Reshaping a minibinder against a clostridial coil-containing protein

The starting design is a helical minibinder of 86 residues that rests its first and fourth helices against a coil-containing protein from Clostridia. Every structure described here is a model of the two proteins together, and every binding outcome is a prediction, not a measurement.

The target, which may be one domain of the full protein: MSRNEIEQKIRDLKTRLSCQESDIGDWKVAKCMEYSTLGLEAPYDFQELHEKRQAVRNEIDALEAELKIAPISEEEIA

The starting binder: SSEELKEKIREEVKKNFFLFMSKEFPKLPKEKIKEAIEEVMENSEAAERLIEEEVKEGEEEAEIVAAALRALFGKLIKKLDEIAEQ

The predicted pose of the binder on its target:
Amino acid sequence: MSRNEIEQKIRDLKTRLSCQESDIGDWKVAKCMEYSTLGLEAPYDFQELHEKRQAVRNEIDALEAELKIAPISEEEIA
Amino acid sequence: SSEELKEKIREEVKKNFFLFMSKEFPKLPKEKIKEAIEEVMENSEAAERLIEEEVKEGEEEAEIVAAALRALFGKLIKKLDEIAEQ
């Protein structure tokens, strides 16, 4: 993968964590937190949600590490 | 009193933010997470709206609560992401 392709994938993964329409988005964590604050049973399984989000964060971390050791492309040098 | 209830709600919100954020940012020092939570809660109109709504105990408007939590959570996540990048 080129550096540009790696960077685009990182952006896409970060969007999956933050997007209001995402099935694992920040909005679901916020809803779990709201119900927890009110002493109510959460509407989603937070442990499952967290595990899915952690997998995405781990993939982002791996891609970011790949960027740090990847050879600089001729496009970026020029 | 209303003020005692507001303080209790504030502390519960901070506790819940900490529990969720320490899972979401397991590599960050806990003190950095606590500092970020304090800053977001004390410098935010959304925190004031949340607490004002929550003191209604069963009469709170769910959309107002949800919107305030989303705003606070968004600010907190952004701040912690910035700290993690340092």

On the binder's first helix, Asn16 hydrogen bonds to target Ser36 and Thr37, while Phe17 and Phe20 lean on target Met33. Binder Glu24 forms salt bridges with target Arg53 and Arg57. From the fourth helix, Leu69 meets target Glu34, and Phe73 covers a patch around target Ala30. Each step below mutates the parent sequence, meaning the best binder so far.

The first step, Glu60Asp/Leu69Val, shortens a loop residue that grazes target Leu38 and the leucine lying against target Glu34. Predicted binding is about the same, so the parent sequence stays. Asp60 has no lasting contact and Val69 meets target Met33. The fourth helix gains packing on target Thr37 and Leu38, but binder Asn16 loses its bond to target Ser36, so gains and losses may cancel.

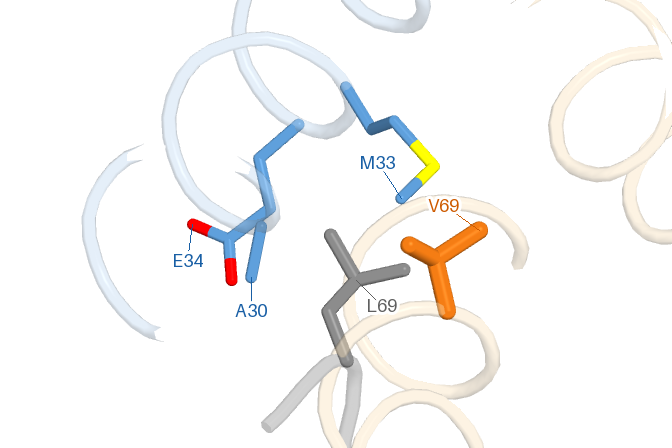
Leu69Val beside target Ala30, Met33 and Glu34, with the old side chain in gray, the new one in orange and target residues in blue. These views use one predicted model apiece and draw its polar contacts as dashes; the discussion ignores those that don't recur across predictions.

Next comes Lys23Ile/Pro26Tyr/Asp81Trp. Lys23, on the first helix, skims the target around Phe46 and His50, loop residue Pro26 brushes target Gln54, and Asp81, on the fourth helix, has no steady partner. The trio is predicted to boost binding and is carried forward. Ile23 packs against target Phe46 and His50, Trp81 reaches target Leu17 and Arg57, and Tyr26 remains peripheral. Binder Arg70 also gains a salt bridge to target Glu34. Burying more nonpolar surface probably helps, though no single mutation can be credited.

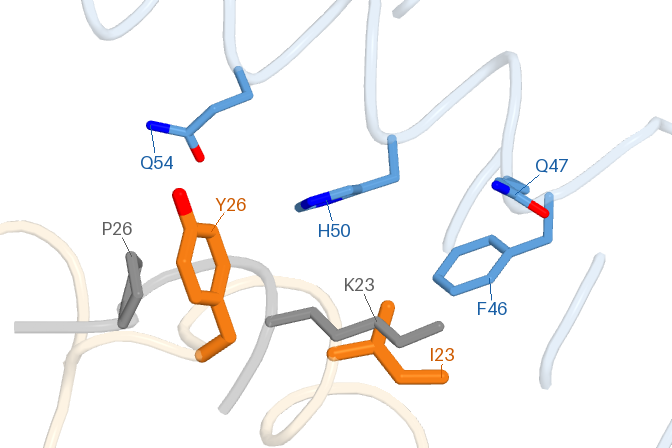
Lys23Ile and Pro26Tyr with target Phe46, Gln47, His50 and Gln54.

Ala66Arg/Phe73Asp changes the fourth helix, where Ala66 touches target Leu38 and Phe73 covers target Asp26, Val29, Ala30 and Met33. The calculation strongly disfavors the pair and finds no reliable binding arrangement. Aspartate would bring a negative charge to a mostly nonpolar patch beside target Asp26, and arginine may be too bulky for its site. Either could be responsible.

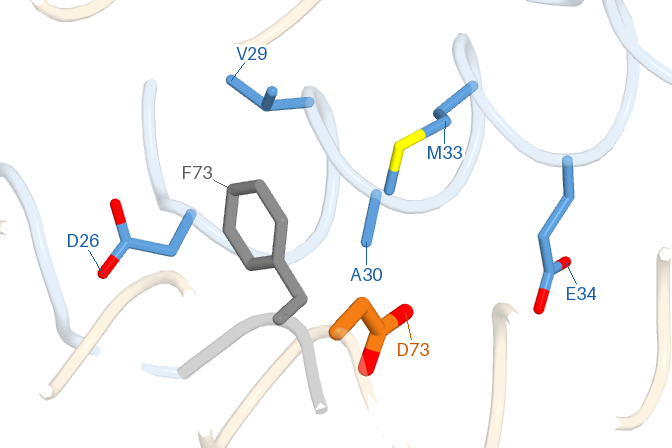
Phe73Asp with target Asp26, Val29, Ala30 and Met33.

Ile23Val removes one carbon from the side chain resting on target Phe46 and His50. This is predicted to diminish binding sharply, and the binder can no longer be placed with confidence. Valine may fall short of those rings, although the contacts do not explain so large an effect.

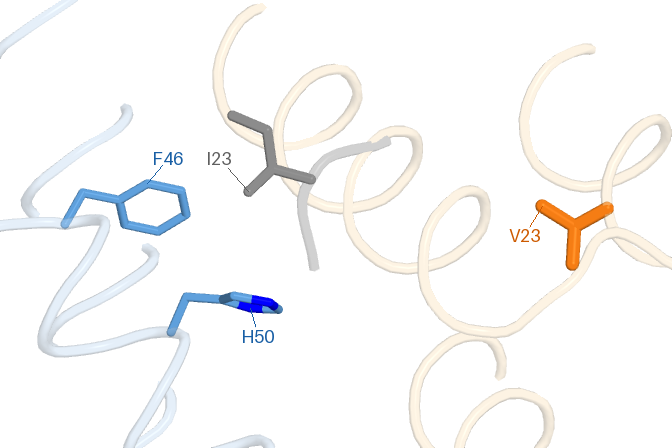
Ile23Val laid onto the parent's pose, near target Phe46 and His50.

Ile23Lys/Trp81Glu replaces that same isoleucine along with the tryptophan on target Leu17 and Arg57. The pair is heavily disfavored by the calculation, and its placement is uncertain. Charged side chains probably substitute poorly for nonpolar packing. That is only a partial explanation, since the starting design docks with lysine and an acid at these positions.

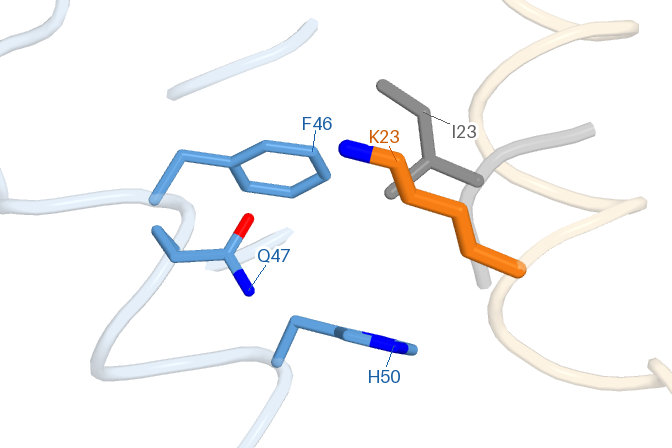
Ile23Lys with target Phe46, Gln47 and His50.

Asn16Val/Phe73Thr exchanges the asparagine bonded to target Thr37 and the ring spanning target Asp26, Val29, Ala30 and Met33. It is predicted to boost binding greatly and becomes the parent sequence. Val16 and Thr73 both settle against target Met33, with Thr73 also touching target Ala30. Elsewhere, binder Tyr26, Ile77 and Trp81 gain packing on target His50, Val29 and Ile60, respectively. A smaller, uncharged residue at 73 may let the helices seat better while valine adds nonpolar cover, but their contributions cannot be separated.

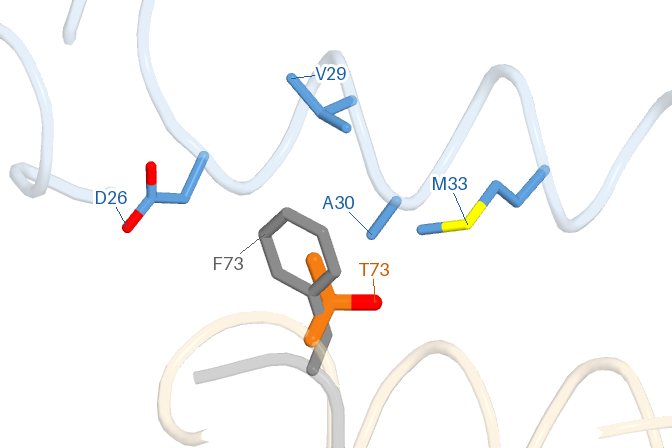
Phe73Thr with target Asp26, Val29, Ala30 and Met33.

Glu85Lys reverses a charge near the end of the fourth helix, where the glutamate sits close to target Glu64. The calculation favors it, and it is kept. Lys85 forms a salt bridge with that glutamate. Turning repulsion into attraction apparently outweighs the new proximity to a like charge, target Lys14.

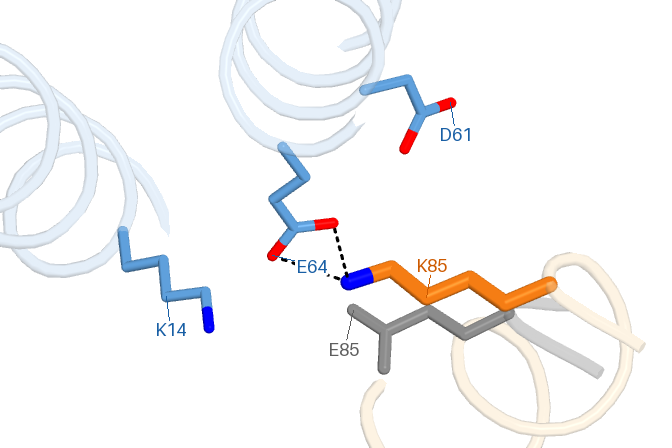
Glu85Lys with target Lys14, Asp61 and Glu64.

Ala62Lys/Gly74Glu adds charges to the fourth helix, where Ala62 lightly touches target Thr37 and Leu38 and Gly74 grazes target Asp26. Predicted binding hardly moves, and neither mutation is kept. Lys62 stays at the margin, while Glu74 lies near the negative charge of target Asp26 with no evident net cost.

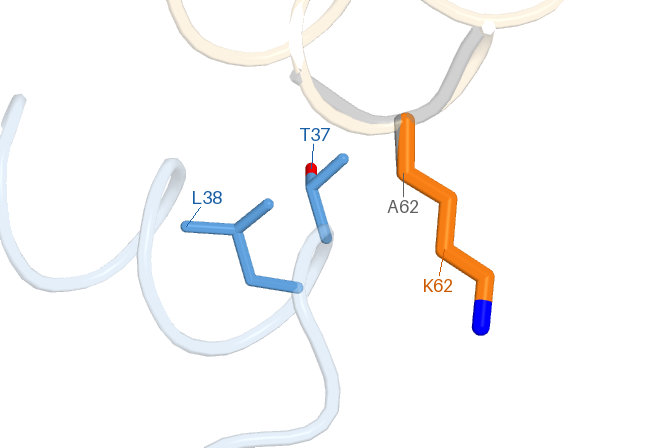
Ala62Lys, one of the paired mutations, with target Thr37 and Leu38.

Ala62Lys then appears alone, again replacing the alanine at the edge of target Thr37 and Leu38. The calculation shows no real preference, leaving the parent sequence in place. The lysine makes only glancing contact, and binder Glu63 slips off target Leu38. This suggests that the previous step was not hiding a large gain behind a large loss.

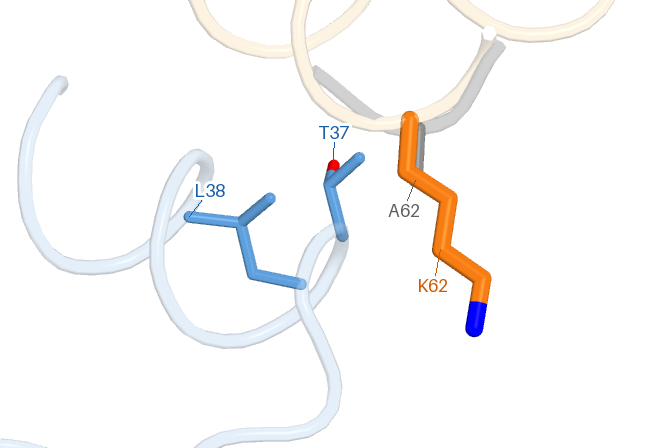
Ala62Lys alone, with target Thr37 and Leu38.

Ile23Ala/Arg70Asn/Lys85Arg alters the isoleucine on target Phe46 and His50, plus the residues that form salt bridges with target Glu34 and Glu64. The combination is predicted to diminish binding severely. Ala23 scarcely reaches the rings, and neither Asn70 nor Arg85 holds a steady contact, even though arginine preserves the charge at 85. Lost packing and lost charge pairing are both plausible causes.

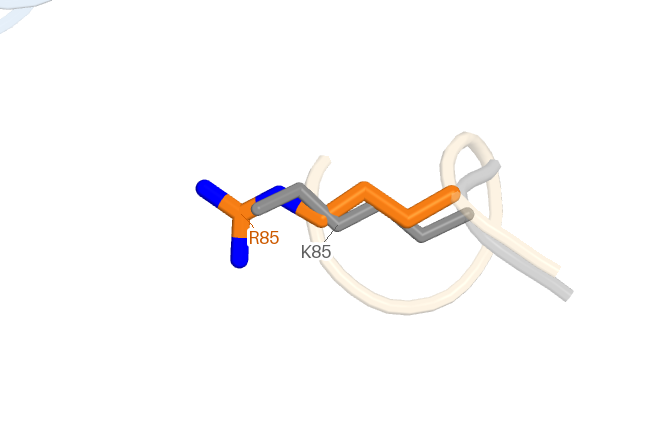
Lys85Arg with the old binder laid onto the new pose and no target residue close enough to draw.

Ala66Val enlarges the small side chain that now sits against target Glu34 and Leu38. It is strongly disfavored by the calculation. Val66 keeps only the glutamate contact, and binder Glu63, Val65 and Leu69 lose their packing on target Leu38, Thr37 and Met33, respectively. The branched side chain seems to wedge this stretch of helix away from the target, which would also fit the earlier result with arginine here.

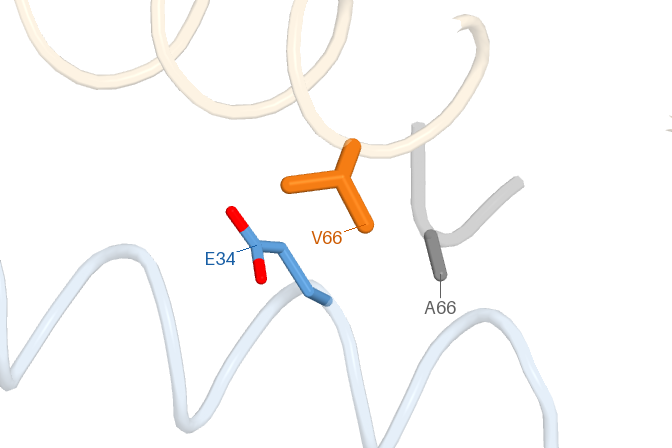
Ala66Val near target Glu34, with the old binder laid onto the new pose.

Ala47Leu/Gly74Glu changes a third-helix alanine with no stable target contact and the glycine bordering target Asp26. Predicted binding is essentially unchanged, and the parent sequence stands. Leu47 stays out of the interface, and Glu74 again neighbors a like charge. Binder Phe25 and Thr73 pick up packing on target Arg57 and Val29, respectively, so extra contacts need not mean a better prediction.

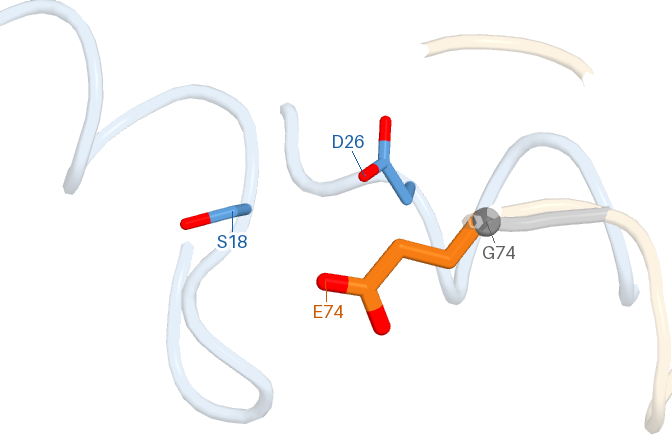
Gly74Glu with target Ser18 and Asp26.

Glu24Gln neutralizes the first-helix residue that hydrogen bonds to target His50 and pairs with target Arg53 and Arg57. It is predicted to diminish binding. Gln24 hydrogen bonds to target His50 and Arg53, retains a backbone hydrogen bond with Arg57 and touches Phe46, but the salt bridges are gone. The negative charge itself therefore seems to matter beside these arginines.

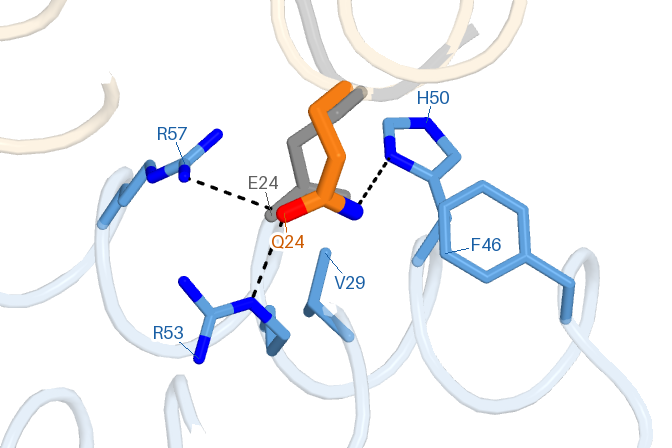
Glu24Gln with target Phe46, His50, Arg53 and Arg57.

Phe20Leu replaces the first-helix ring nestled among target Cys32, Met33, Ser36 and Phe46. The calculation disfavors it by a wide margin. Leu20 reaches only the methionine, and binder Val16, Tyr26 and Glu63 lose packing too. Leucine is nonpolar, but it probably lacks the reach and flat shape to fill this site.

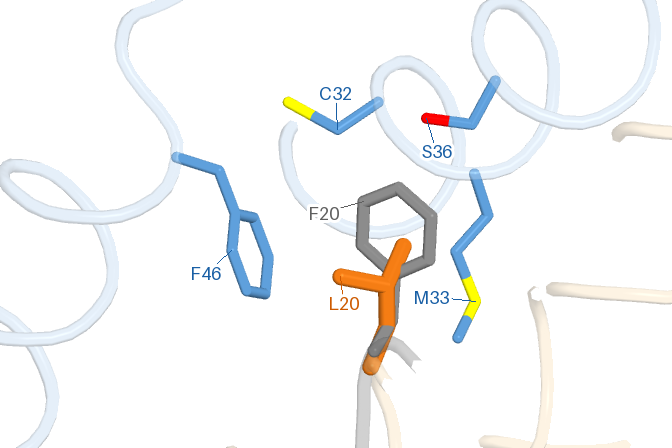
Phe20Leu with target Cys32, Met33, Ser36 and Phe46.

Phe20Met/Arg70His swaps the same ring together with the arginine paired with target Glu34. This is predicted to diminish binding greatly. Met20 touches target Met33 and Phe46 but misses Cys32 and Ser36. His70 still rests on target Glu34, with a hydrogen bond in place of the salt bridge. Both changes may contribute, and the leucine result suggests that losing the ring could be enough.

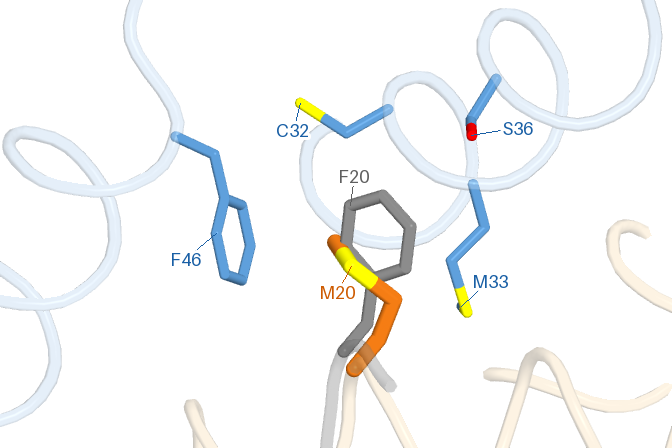
Phe20Met with target Cys32, Met33, Ser36 and Phe46.

Phe17Pro changes another first-helix ring, this one leaning on target Met33. It is heavily disfavored by the calculation, which yields no trustworthy complex. Proline lacks the backbone amide hydrogen that a helix uses for bonding, so it may distort the helix as well as removing a contact.

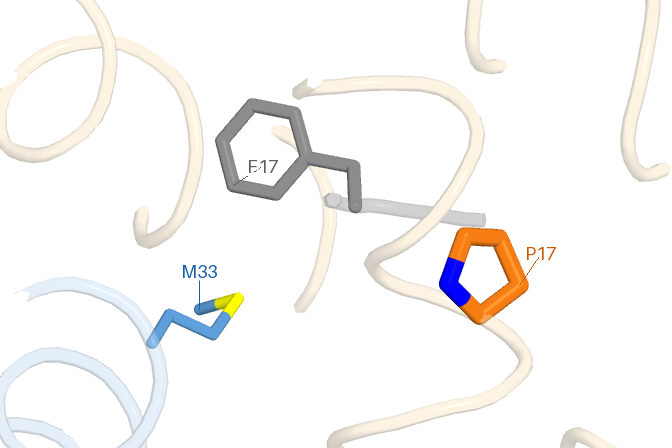
Phe17Pro laid onto the parent's pose, beside target Met33.

Phe25Leu falls in the loop after the first helix, where the phenylalanine only brushes target Arg57. It is predicted to diminish binding steeply, with no dependable placement of the binder. The interface contacts do not explain this. One possibility is that the ring supports the binder's own fold.

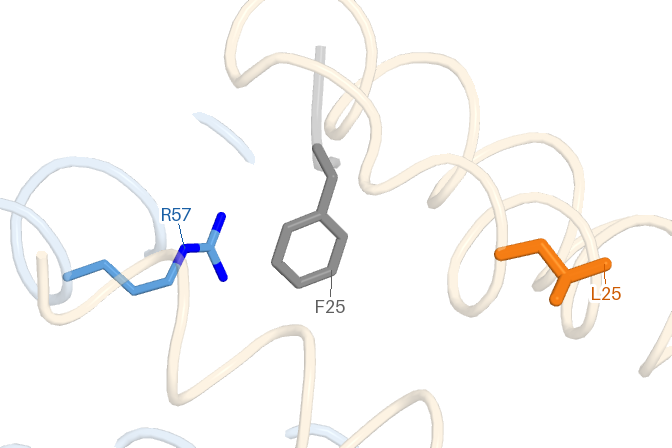
Phe25Leu laid onto the parent's pose, near target Arg57.

The best design overall carries Asn16Val/Lys23Ile/Pro26Tyr/Phe73Thr/Asp81Trp/Glu85Lys. The calculation strongly favors it over the start and models its interface with confidence.

Its sequence: SSEELKEKIREEVKKVFFLFMSIEFYKLPKEKIKEAIEEVMENSEAAERLIEEEVKEGEEEAEIVAAALRALTGKLIKKLWEIAKQ

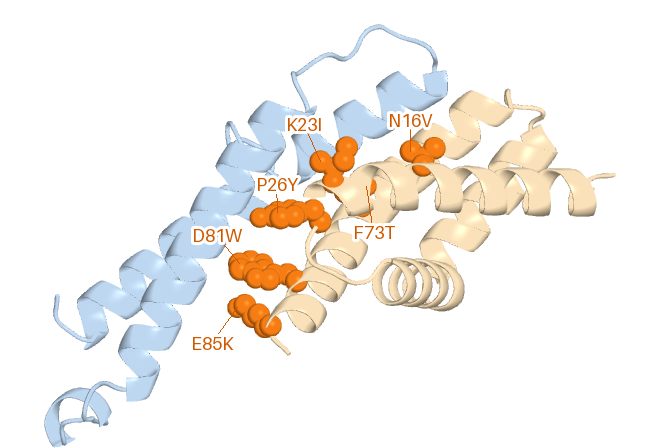
The whole final complex, with the target in pale blue, the binder in pale orange and side chains that differ from the start as orange spheres.

Against this target, the predictions favor a closely fitted, mostly nonpolar center. Binder Val16, Phe17, Phe20, Leu69 and Thr73 surround target Met33, with an aromatic ring preferred at 20 and a small uncharged residue sufficient at 73. Isoleucine at 23 covers target Phe46 and His50, with binder Tyr26 alongside. Tryptophan at 81 extends the packing to target Leu17 and Ile60, though its benefit is seen only in combination. Position 66 does best as a small alanine against target Glu34 and Leu38.

Around that center, the predictions favor complementary charges: binder Glu24 for target Arg53 and Arg57, binder Lys85 for target Glu64 and, less directly tested, binder Arg70 for target Glu34. Binder positions 47, 62 and 74 tolerate the changes tried. The calculations argue against shrinking the side chains at 20, 23 or 25, enlarging 66, neutralizing 24, putting proline at 17 and, judging from combined mutations, placing an acid at 73 or 81.